Nanobody substitutions against a Comamonadaceae thioredoxin domain-containing protein

The starting design is a nanobody (VHH) that sits against a helix of its target, a thioredoxin domain-containing protein from Comamonadaceae. It makes contact mainly through CDR3, with help from CDR1, CDR2 and the framework. All structures and outcomes here are computed predictions, plausible but unconfirmed by experiment.

Target sequence: MANASAIEPTVRVVCLCASWCGVCRDFVSQYQETMRATPSVVFDWYDIEDDVERLGDVDVESFPCILIGVQGEPVFFGPITPNRGSLELLIQRAPNMTPLPQSQVDRDRLETILRIK

Starting design: QVQLQESGGGLVQPGGSLRLSCSASGSDFRIMDMGWYRQALGKQRELVANISSDGSTEYIDSVKGRFTISRDNAKNMVYLQMNSLKPEDTAVYFCNAEVILRGGGGRLRQYWGQGTQVTVSS

Computed backbone of the complex, before any changes:
């Protein structure tokens, strides 16, 4: 059986948000629209308080915070403008982004988040 | 966990009709956003139609006026009525469910069926 993931790099997008944040609640529909438009990309959404056991102590300063991995390597971690266009552009660029440096303080944690089943 | 099973695919002549069905089990169907996607040979999977838990619908431009998505919450079923079929509609059609888990702070989960082949022969 051919492995479809071996043809194109697997891109994974993780949104880190909080249910008490109005920007997060407003962003859900934009995230869903992006997800439906890019069905080859794996999307996850976690709450930094409700999912703390899965996420650990990840440092999120503002919402929405996006983590993108390519073949399990984190290539982007940070806040974005909360609309579909900004997210789609970032996804489009992801395969050409340089992985985050090994010296980045939280890199191991970001890798762990990208492996959550 | 949500399990989805498609049926209703087959071979049809151009201009013909097919009705795809998808049964959903394993969670509360009423809170699911349901959709149909298709993947033609050598192409990426694309959205065809979506029906939200509140009944509102969306379609891609190429199927508007020809395809109708509907749901039956009593039977946990979603349907895709496909009329005026064209060779370009040939693909494996996948049922999809999206669930927003409120207790998990707005977490989204997607579930996929195994797919059903639709072939429109010229």
């Amino acid at each position: 059986m051919a492995n479809a993931s071996a043809i194109e790099p697997t891109v994974r997008v993780v949104c880190l948000c909080a249910s008490w944040c109005g920007v997060c609640r407003d962003f859900v529909s934009q995230y869903q629209e992006t997800m439906r438009a890019t069905p080859s990309v794996v999307f996850d959404w976690y709450d930094i308080e409700d999912d703390v056991e899965r996420l650990g102590d990840v440092d999120v300063e503002s919402f929405p915070c996006i983590l993108i991995g390519v073949q399990g390597e984190p290539v982007f971690f940070g806040p974005i403008t909360p609309n579909r266009g900004s997210l789609e552009l970032l996804i489009q660029r992801a395969p050409n982004m340089t992985p985050l440096p090994q010296s980045q303080v939280d890199r191991d944690r970001l890798e762990t988040i990208l492996r959550i089943k | 966990q949500v399990q989805l099973q498609e049926s209703g695919g087959g071979l049809v002549q151009p201009g013909g009709s097919l009705r795809l069905s998808c049964s959903a089990s394993g969670s509360d169907f009423r809170i699911m956003d349901m959709g149909w996607y298709r993947q033609a040979l050598g192409k990426q999977r694309e959205l065809v139609a979506n029906i939200s838990s509140d009944g509102s619908t969306e379609y891609i431009d190429s199927v508007k006026g020809r395809f109708t998505i509907s749901r039956d919450n009593a039977k946990n079923m979603v349907y895709l009525q496909m009329n005026s079929l064209k060779p370009e509609d040939t693909a494996v059609y996948f049922c999809n469910a999206e669930v927003i888990l409120r207790g998990g702070g707005g977490r989204l989960r997607q579930y996929w069926g195994q797919g059903t082949q639709v072939t429109v022969s010229s």

Residues are numbered sequentially along each chain, not by an antibody scheme. At the start, target Arg36 forms salt bridges with binder Asp33 and Glu98 and rests against binder Tyr37 and Asn50. Target Met35 is covered by Glu98, Leu108 and Gln110 of CDR3, and target Pro39 by framework Tyr37 and Arg45. Binder Arg107 pairs with target Asp51. Each candidate is made from and compared with the baseline, the best design so far.

The first candidate combines G103K and L108D in CDR3. Gly103 has no lasting contact, while Leu108 lies against target Tyr31, Gln32 and Met35. The pair is predicted to be harmful, and the binder can no longer be placed reliably. Putting a carboxylate on a largely nonpolar patch is a likely cause, though the lysine may contribute.

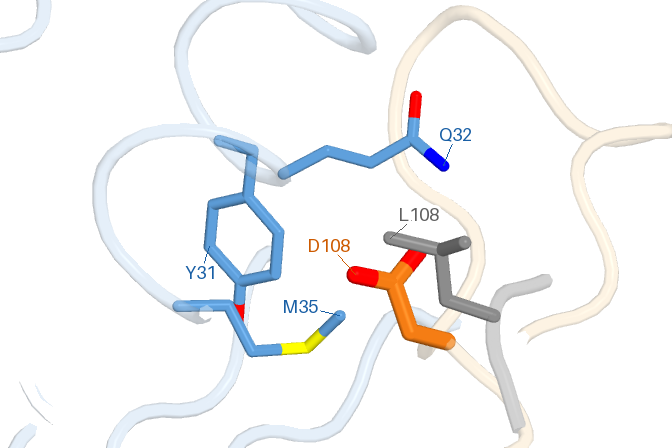
L108D beside target Tyr31, Gln32 and Met35, with the old side chain gray, the new one orange and target residues blue. Here and below, any dashes link polar atoms that lie close in one sampled model; a bond that most other predictions lack is treated as absent in the text.

G106S replaces a CDR3 glycine that grazes target Trp45. It is predicted to be harmless but brings no gain, so it is not kept. Serine grazes the same residue, suggesting room for a small side chain, while binder Arg107 loses its close packing with target Asp51.

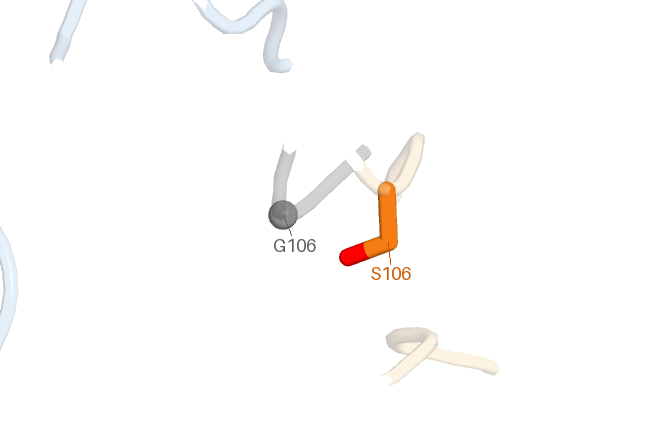
G106S, with no target residue near enough to be drawn.

E98F and R107H come together. Glu98 hydrogen-bonds to target Gln32, touches Met35 and pairs with Arg36, while binder Arg107 pairs with target Asp51 near the like-charged Arg54. The result is a poorer predicted binder with no dependable pose. Both salt bridges would be lost, but the cost cannot be assigned to either, or to the bulk of phenylalanine.

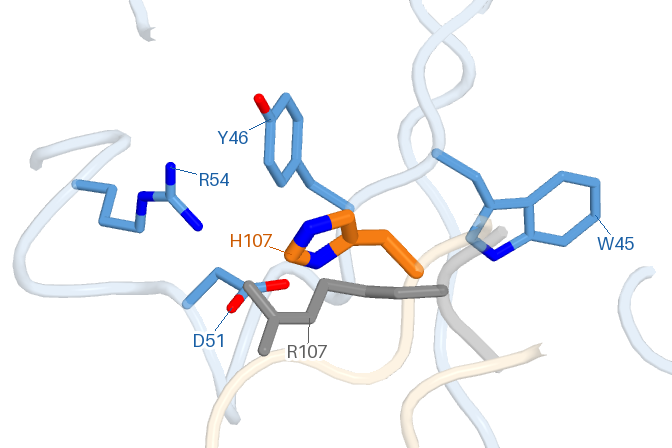
R107H with target Trp45, Tyr46, Asp51 and Arg54.

The next candidate carries N50D and G105K. Asn50 in CDR2 rests against target Arg36, and binder Gly105 brushes target Ser19, Trp45 and Asp47. Together they are predicted to be harmful, leaving the binding mode uncertain. Each new charge looks complementary to a nearby target residue, so the contacts do not explain the result.

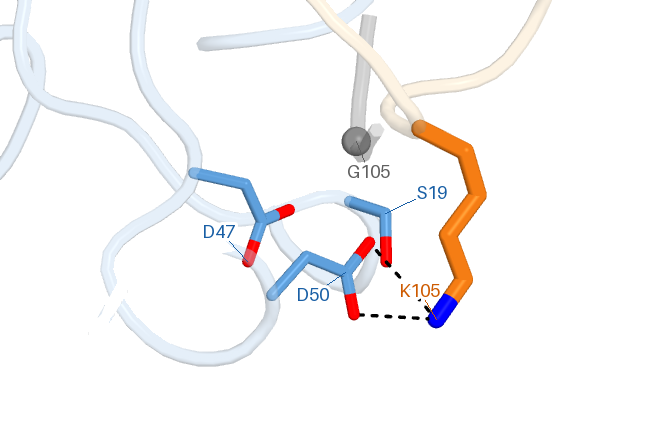
G105K near target Ser19, Asp47 and Asp50.

G106F with L108Q alters the glycine beside target Trp45 and the leucine on target Tyr31, Gln32 and Met35. This is a poorer predicted binder, and no clear pose emerges. Glutamine may cover the nonpolar patch less well than leucine, or phenylalanine may crowd the loop.

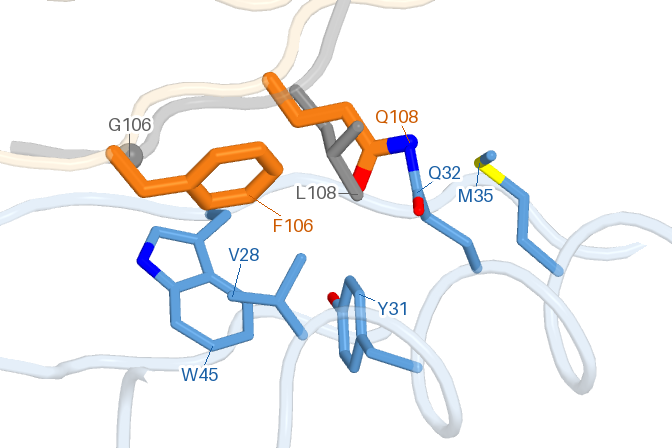
L108Q and G106F with target Val28, Tyr31, Gln32, Met35 and Trp45.

D33G and E98K replace the acidic partners of target Arg36, with Glu98 also touching target Gln32 and Met35. The combination is predicted to be harmful. Its placement is unresolved, plausibly because the arginine loses both countercharges and gains a positive neighbor.

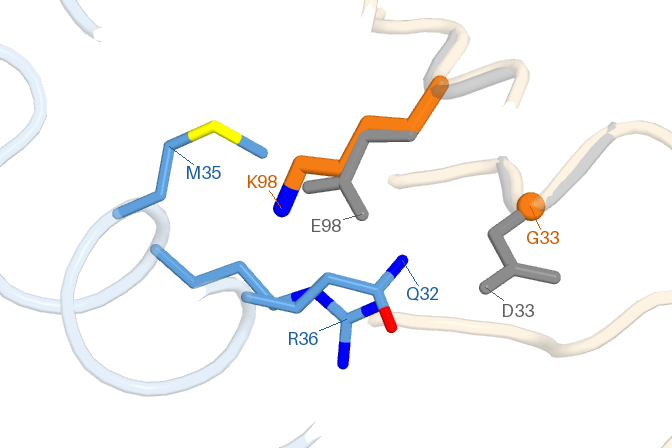
E98K and D33G around target Gln32, Met35 and Arg36.

Q110E changes only the glutamine that leans on target Met35. It makes a poorer predicted binder, without a trustworthy pose. The two side chains are nearly the same shape, so the negative charge or the loss of a hydrogen-bond donor is probably responsible.

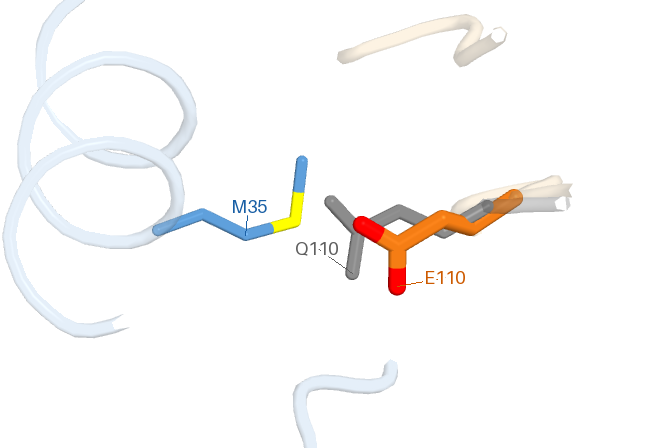
Q110E next to target Met35.

G104N alters a CDR3 glycine with no persistent target contact. Predicted binding is about the same, and the baseline stays. Asparagine finds no regular partner either and presumably faces solvent, although binder Arg107 no longer lies snugly against target Asp51.

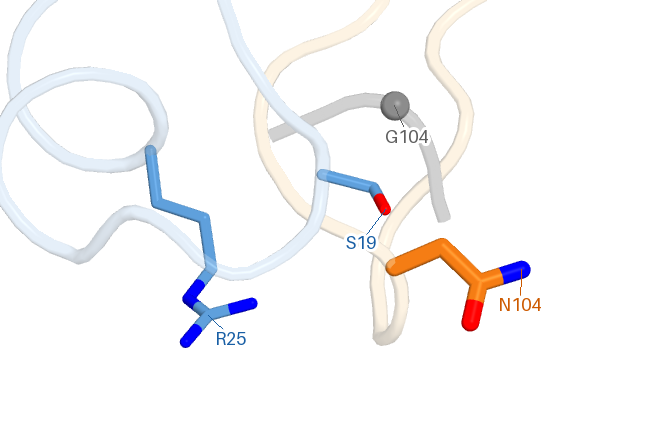
G104N with target Ser19 and Arg25.

G104F puts an aromatic ring at that same unengaged position. This substitution is predicted to be harmful, and the complex has no well-defined arrangement. Since asparagine is tolerated, the trouble is more likely bulk or hydrophobicity than the loss of glycine itself.

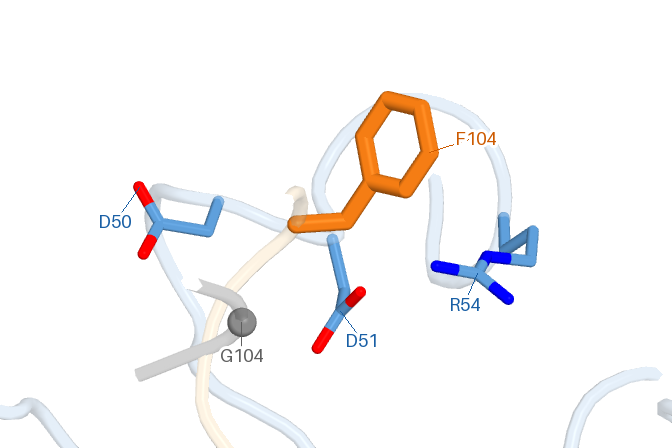
G104F with target Asp50, Asp51 and Arg54.

G105S modifies the glycine that brushes target Ser19, Trp45 and Asp47. The predicted effect is neutral, and it is not carried forward. Serine skims those residues and target Ala18, apparently too lightly to matter.

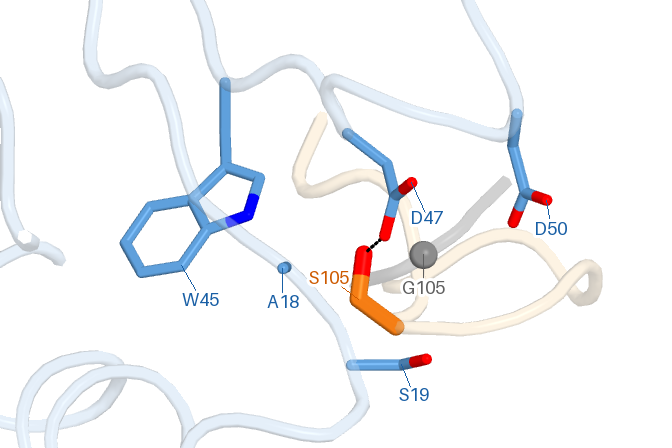
G105S among target Ala18, Ser19, Trp45, Asp47 and Asp50.

N50W enlarges the CDR2 residue that rests against target Arg36. The candidate is a poorer predicted binder and cannot be positioned with confidence. An indole may be too large for the space around the arginine.

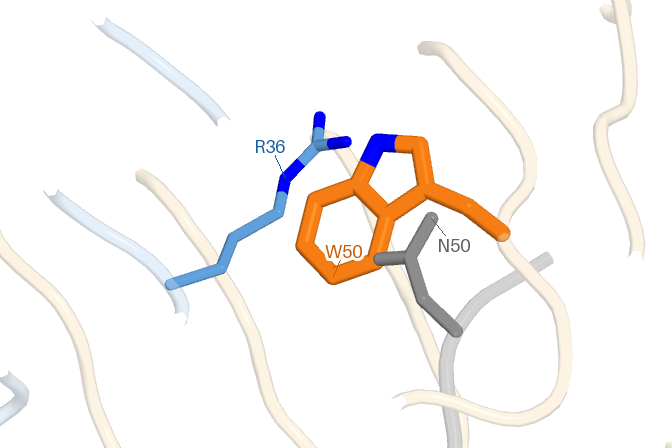
N50W beside target Arg36.

E98Y and G106L replace the glutamate on target Gln32, Met35 and Arg36 and the glycine by target Trp45. They are predicted to be harmful, with no reliable contacts to inspect. Added bulk at either site could be the cause.

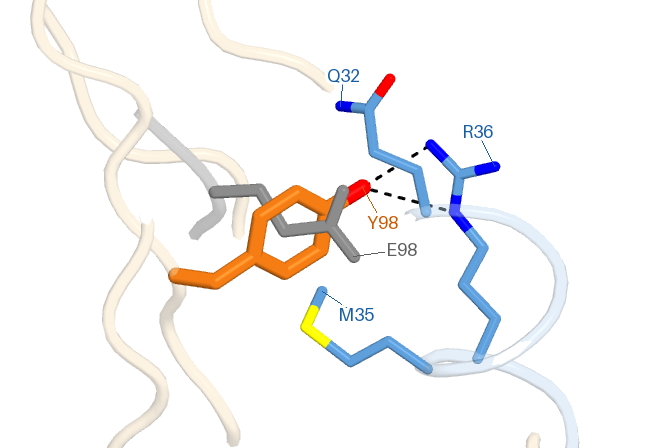
E98Y with target Gln32, Met35 and Arg36.

E98M comes with G103L, changing that same helix-facing glutamate and a glycine without a stable partner. A poorer predicted binder results, its pose undetermined. Methionine may suit the polar surroundings of target Arg36 badly, or leucine may disturb the loop.

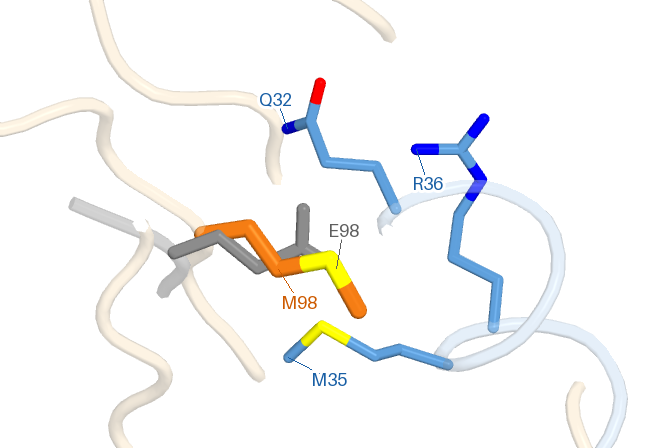
E98M with target Gln32, Met35 and Arg36.

G105H returns to the glycine that lightly meets target Ser19, Trp45 and Asp47. It is predicted to be harmless but no better, so the starting design remains the baseline. Histidine lies against target Asp50 and hydrogen-bonds to it. That bond may only repay the cost of displacing water and restricting a flexible loop.

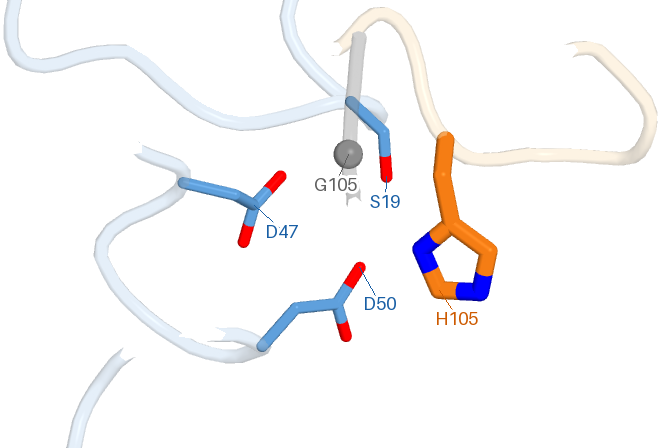
G105H near target Ser19, Asp47 and Asp50.

Another candidate joins E98H and Q110R. Both original residues touch target Met35, and Glu98 also bonds to target Gln32 and Arg36. This is a far better predicted binder and becomes the baseline. The pose shifts, with His98 lying against target Met35 and Arg36 without the former polar bonds. Arg110 contacts target Met35 and Pro39 and hydrogen-bonds to the backbone of Met35, Thr38 and Val41. Binder Tyr37 gains a bond to the backbone of target Arg36, and binder Leu101 reaches target Val28 and bonds through its own backbone to target Gln32. Meanwhile, binder Arg107 leaves target Asp51, and binder Leu108 leaves target Gln32.

Arginine is well suited to donating hydrogen bonds to carbonyls exposed where a helix ends, which could also explain why glutamate fares poorly at position 110. Still, neither substitution is tested alone, so the gain belongs to the pair.

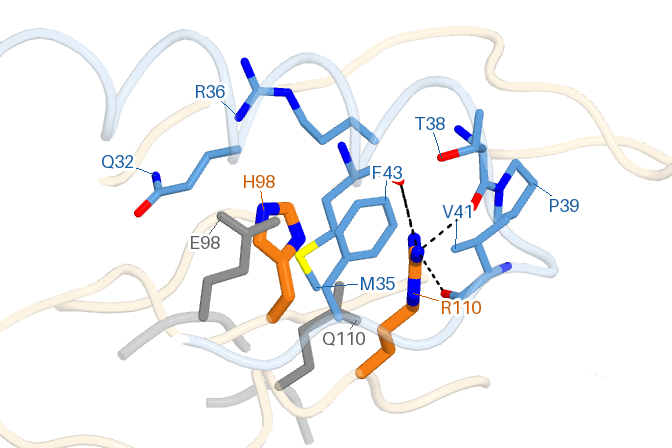
Q110R and E98H with target Gln32, Met35, Arg36, Thr38, Pro39, Val41 and Phe43.

On this baseline, L101I reshapes a CDR3 residue that contacts target Val28, Gln32 and Trp45. It is predicted to be very helpful and is carried forward. Isoleucine keeps those contacts and the backbone bond to target Gln32, and also reaches target Tyr31. The backbone of binder Gly105 gains a hydrogen bond to target Asp51, while binder Gln44 loses one to target Glu8. Branching closer to the backbone probably fits this nonpolar patch better and may steady the loop.

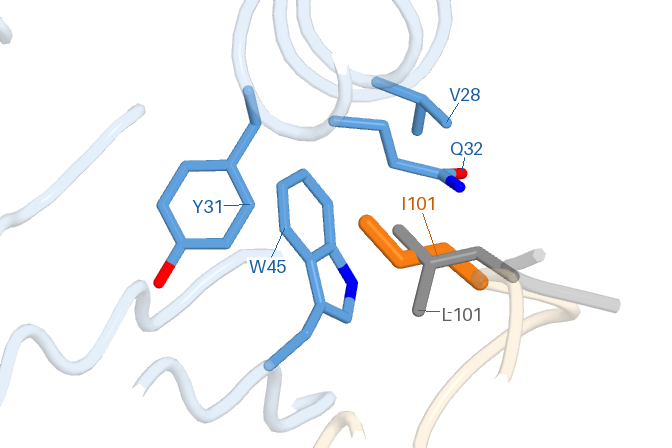
L101I among target Val28, Tyr31, Gln32 and Trp45.

I100Y changes the neighboring isoleucine, which rests on target Gln32. The candidate is a far poorer predicted binder and is dropped. Tyrosine meets target Val28 and Trp45 in a shifted pose. Binder Ile101 loses target Val28 and its backbone bond to Gln32, and binder His98 loses target Arg36. The ring seems to compete for the patch Ile101 occupies. New contacts from binder Leu108 to target Gln32 and from binder Arg109 to target Asp44 evidently do not compensate.

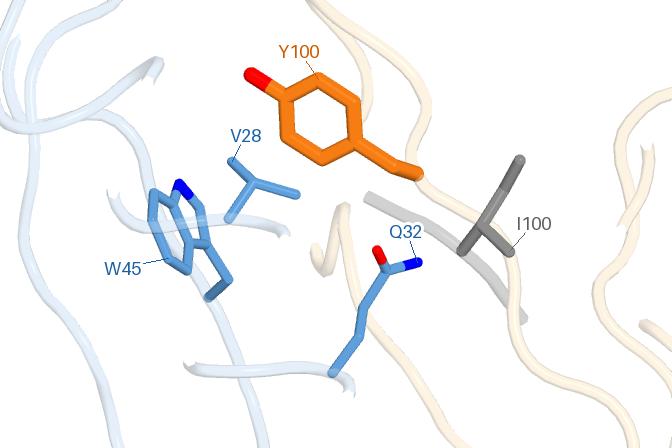
I100Y with target Val28, Gln32 and Trp45.

H98Y exchanges the ring lying on target Met35 and Arg36 for a larger one. It is predicted to be very harmful, and the baseline stands. Tyrosine keeps both contacts and hydrogen-bonds to Arg36, but the arginine loses its salt bridge with binder Asp33. Binder Gly105 also loses its backbone bonds to target Asp51 and Arg54. Binder Arg45 gains contact with target Pro39, and binder Arg107 bonds to the backbone of target Lys117 while nearing the positive Arg54. The longer side chain probably disturbs the arrangement around target Arg36, costing more than its new bond provides.

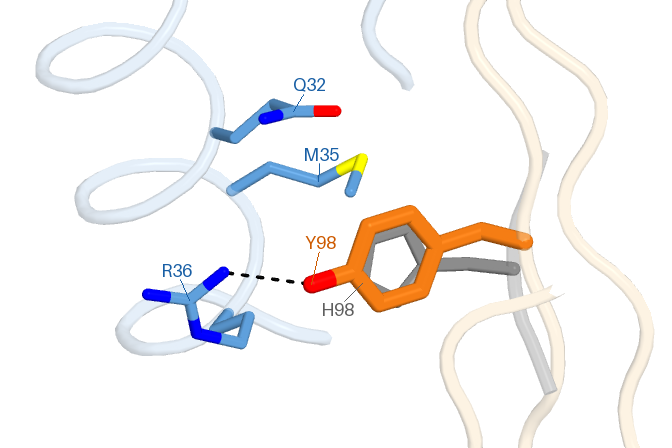
H98Y with target Gln32, Met35 and Arg36.

The best design overall carries E98H, L101I and Q110R. It is a far better predicted binder than the start, with a confidently modelled interface.

Final design: QVQLQESGGGLVQPGGSLRLSCSASGSDFRIMDMGWYRQALGKQRELVANISSDGSTEYIDSVKGRFTISRDNAKNMVYLQMNSLKPEDTAVYFCNAHVIIRGGGGRLRRYWGQGTQVTVSS

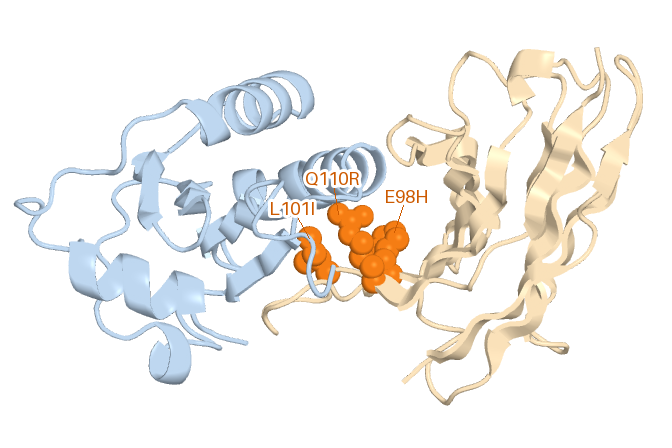
The whole final complex, with the target pale blue, the binder pale orange and side chains that differ from the start as orange spheres.

The predictions favor a binder that covers the target helix from Val28 to Arg36 and hydrogen-bonds to the backbone at its end. They favor arginine at binder position 110 for those bonds, together with histidine at 98. Aliphatic side chains suit the nonpolar face, with binder Ile101 on target Val28, Tyr31 and Trp45 and binder Leu108 on target Tyr31, Met35 and Phe43. Around target Arg36, the favored arrangement has acidic partners in binder Asp33 and Glu58, supported by Tyr37 and Asn50. CDR3 also follows a target strand, where binder Gly106 and Leu108 pair backbone to backbone with target Trp45 and Phe43, and binder Arg107 forms a salt bridge with target Asp44.

The predictions disfavor glutamate at binder position 110, tryptophan at 50, tyrosine at 98 or 100, and phenylalanine at 104. Polar replacements for binder Leu108 also look unfavorable, though they appear only in pairs. Modest polar side chains at 104 to 106 are tolerated in the starting pose but add nothing. Against this target, close fit and backbone hydrogen bonds are expected to do more for binding than added bulk.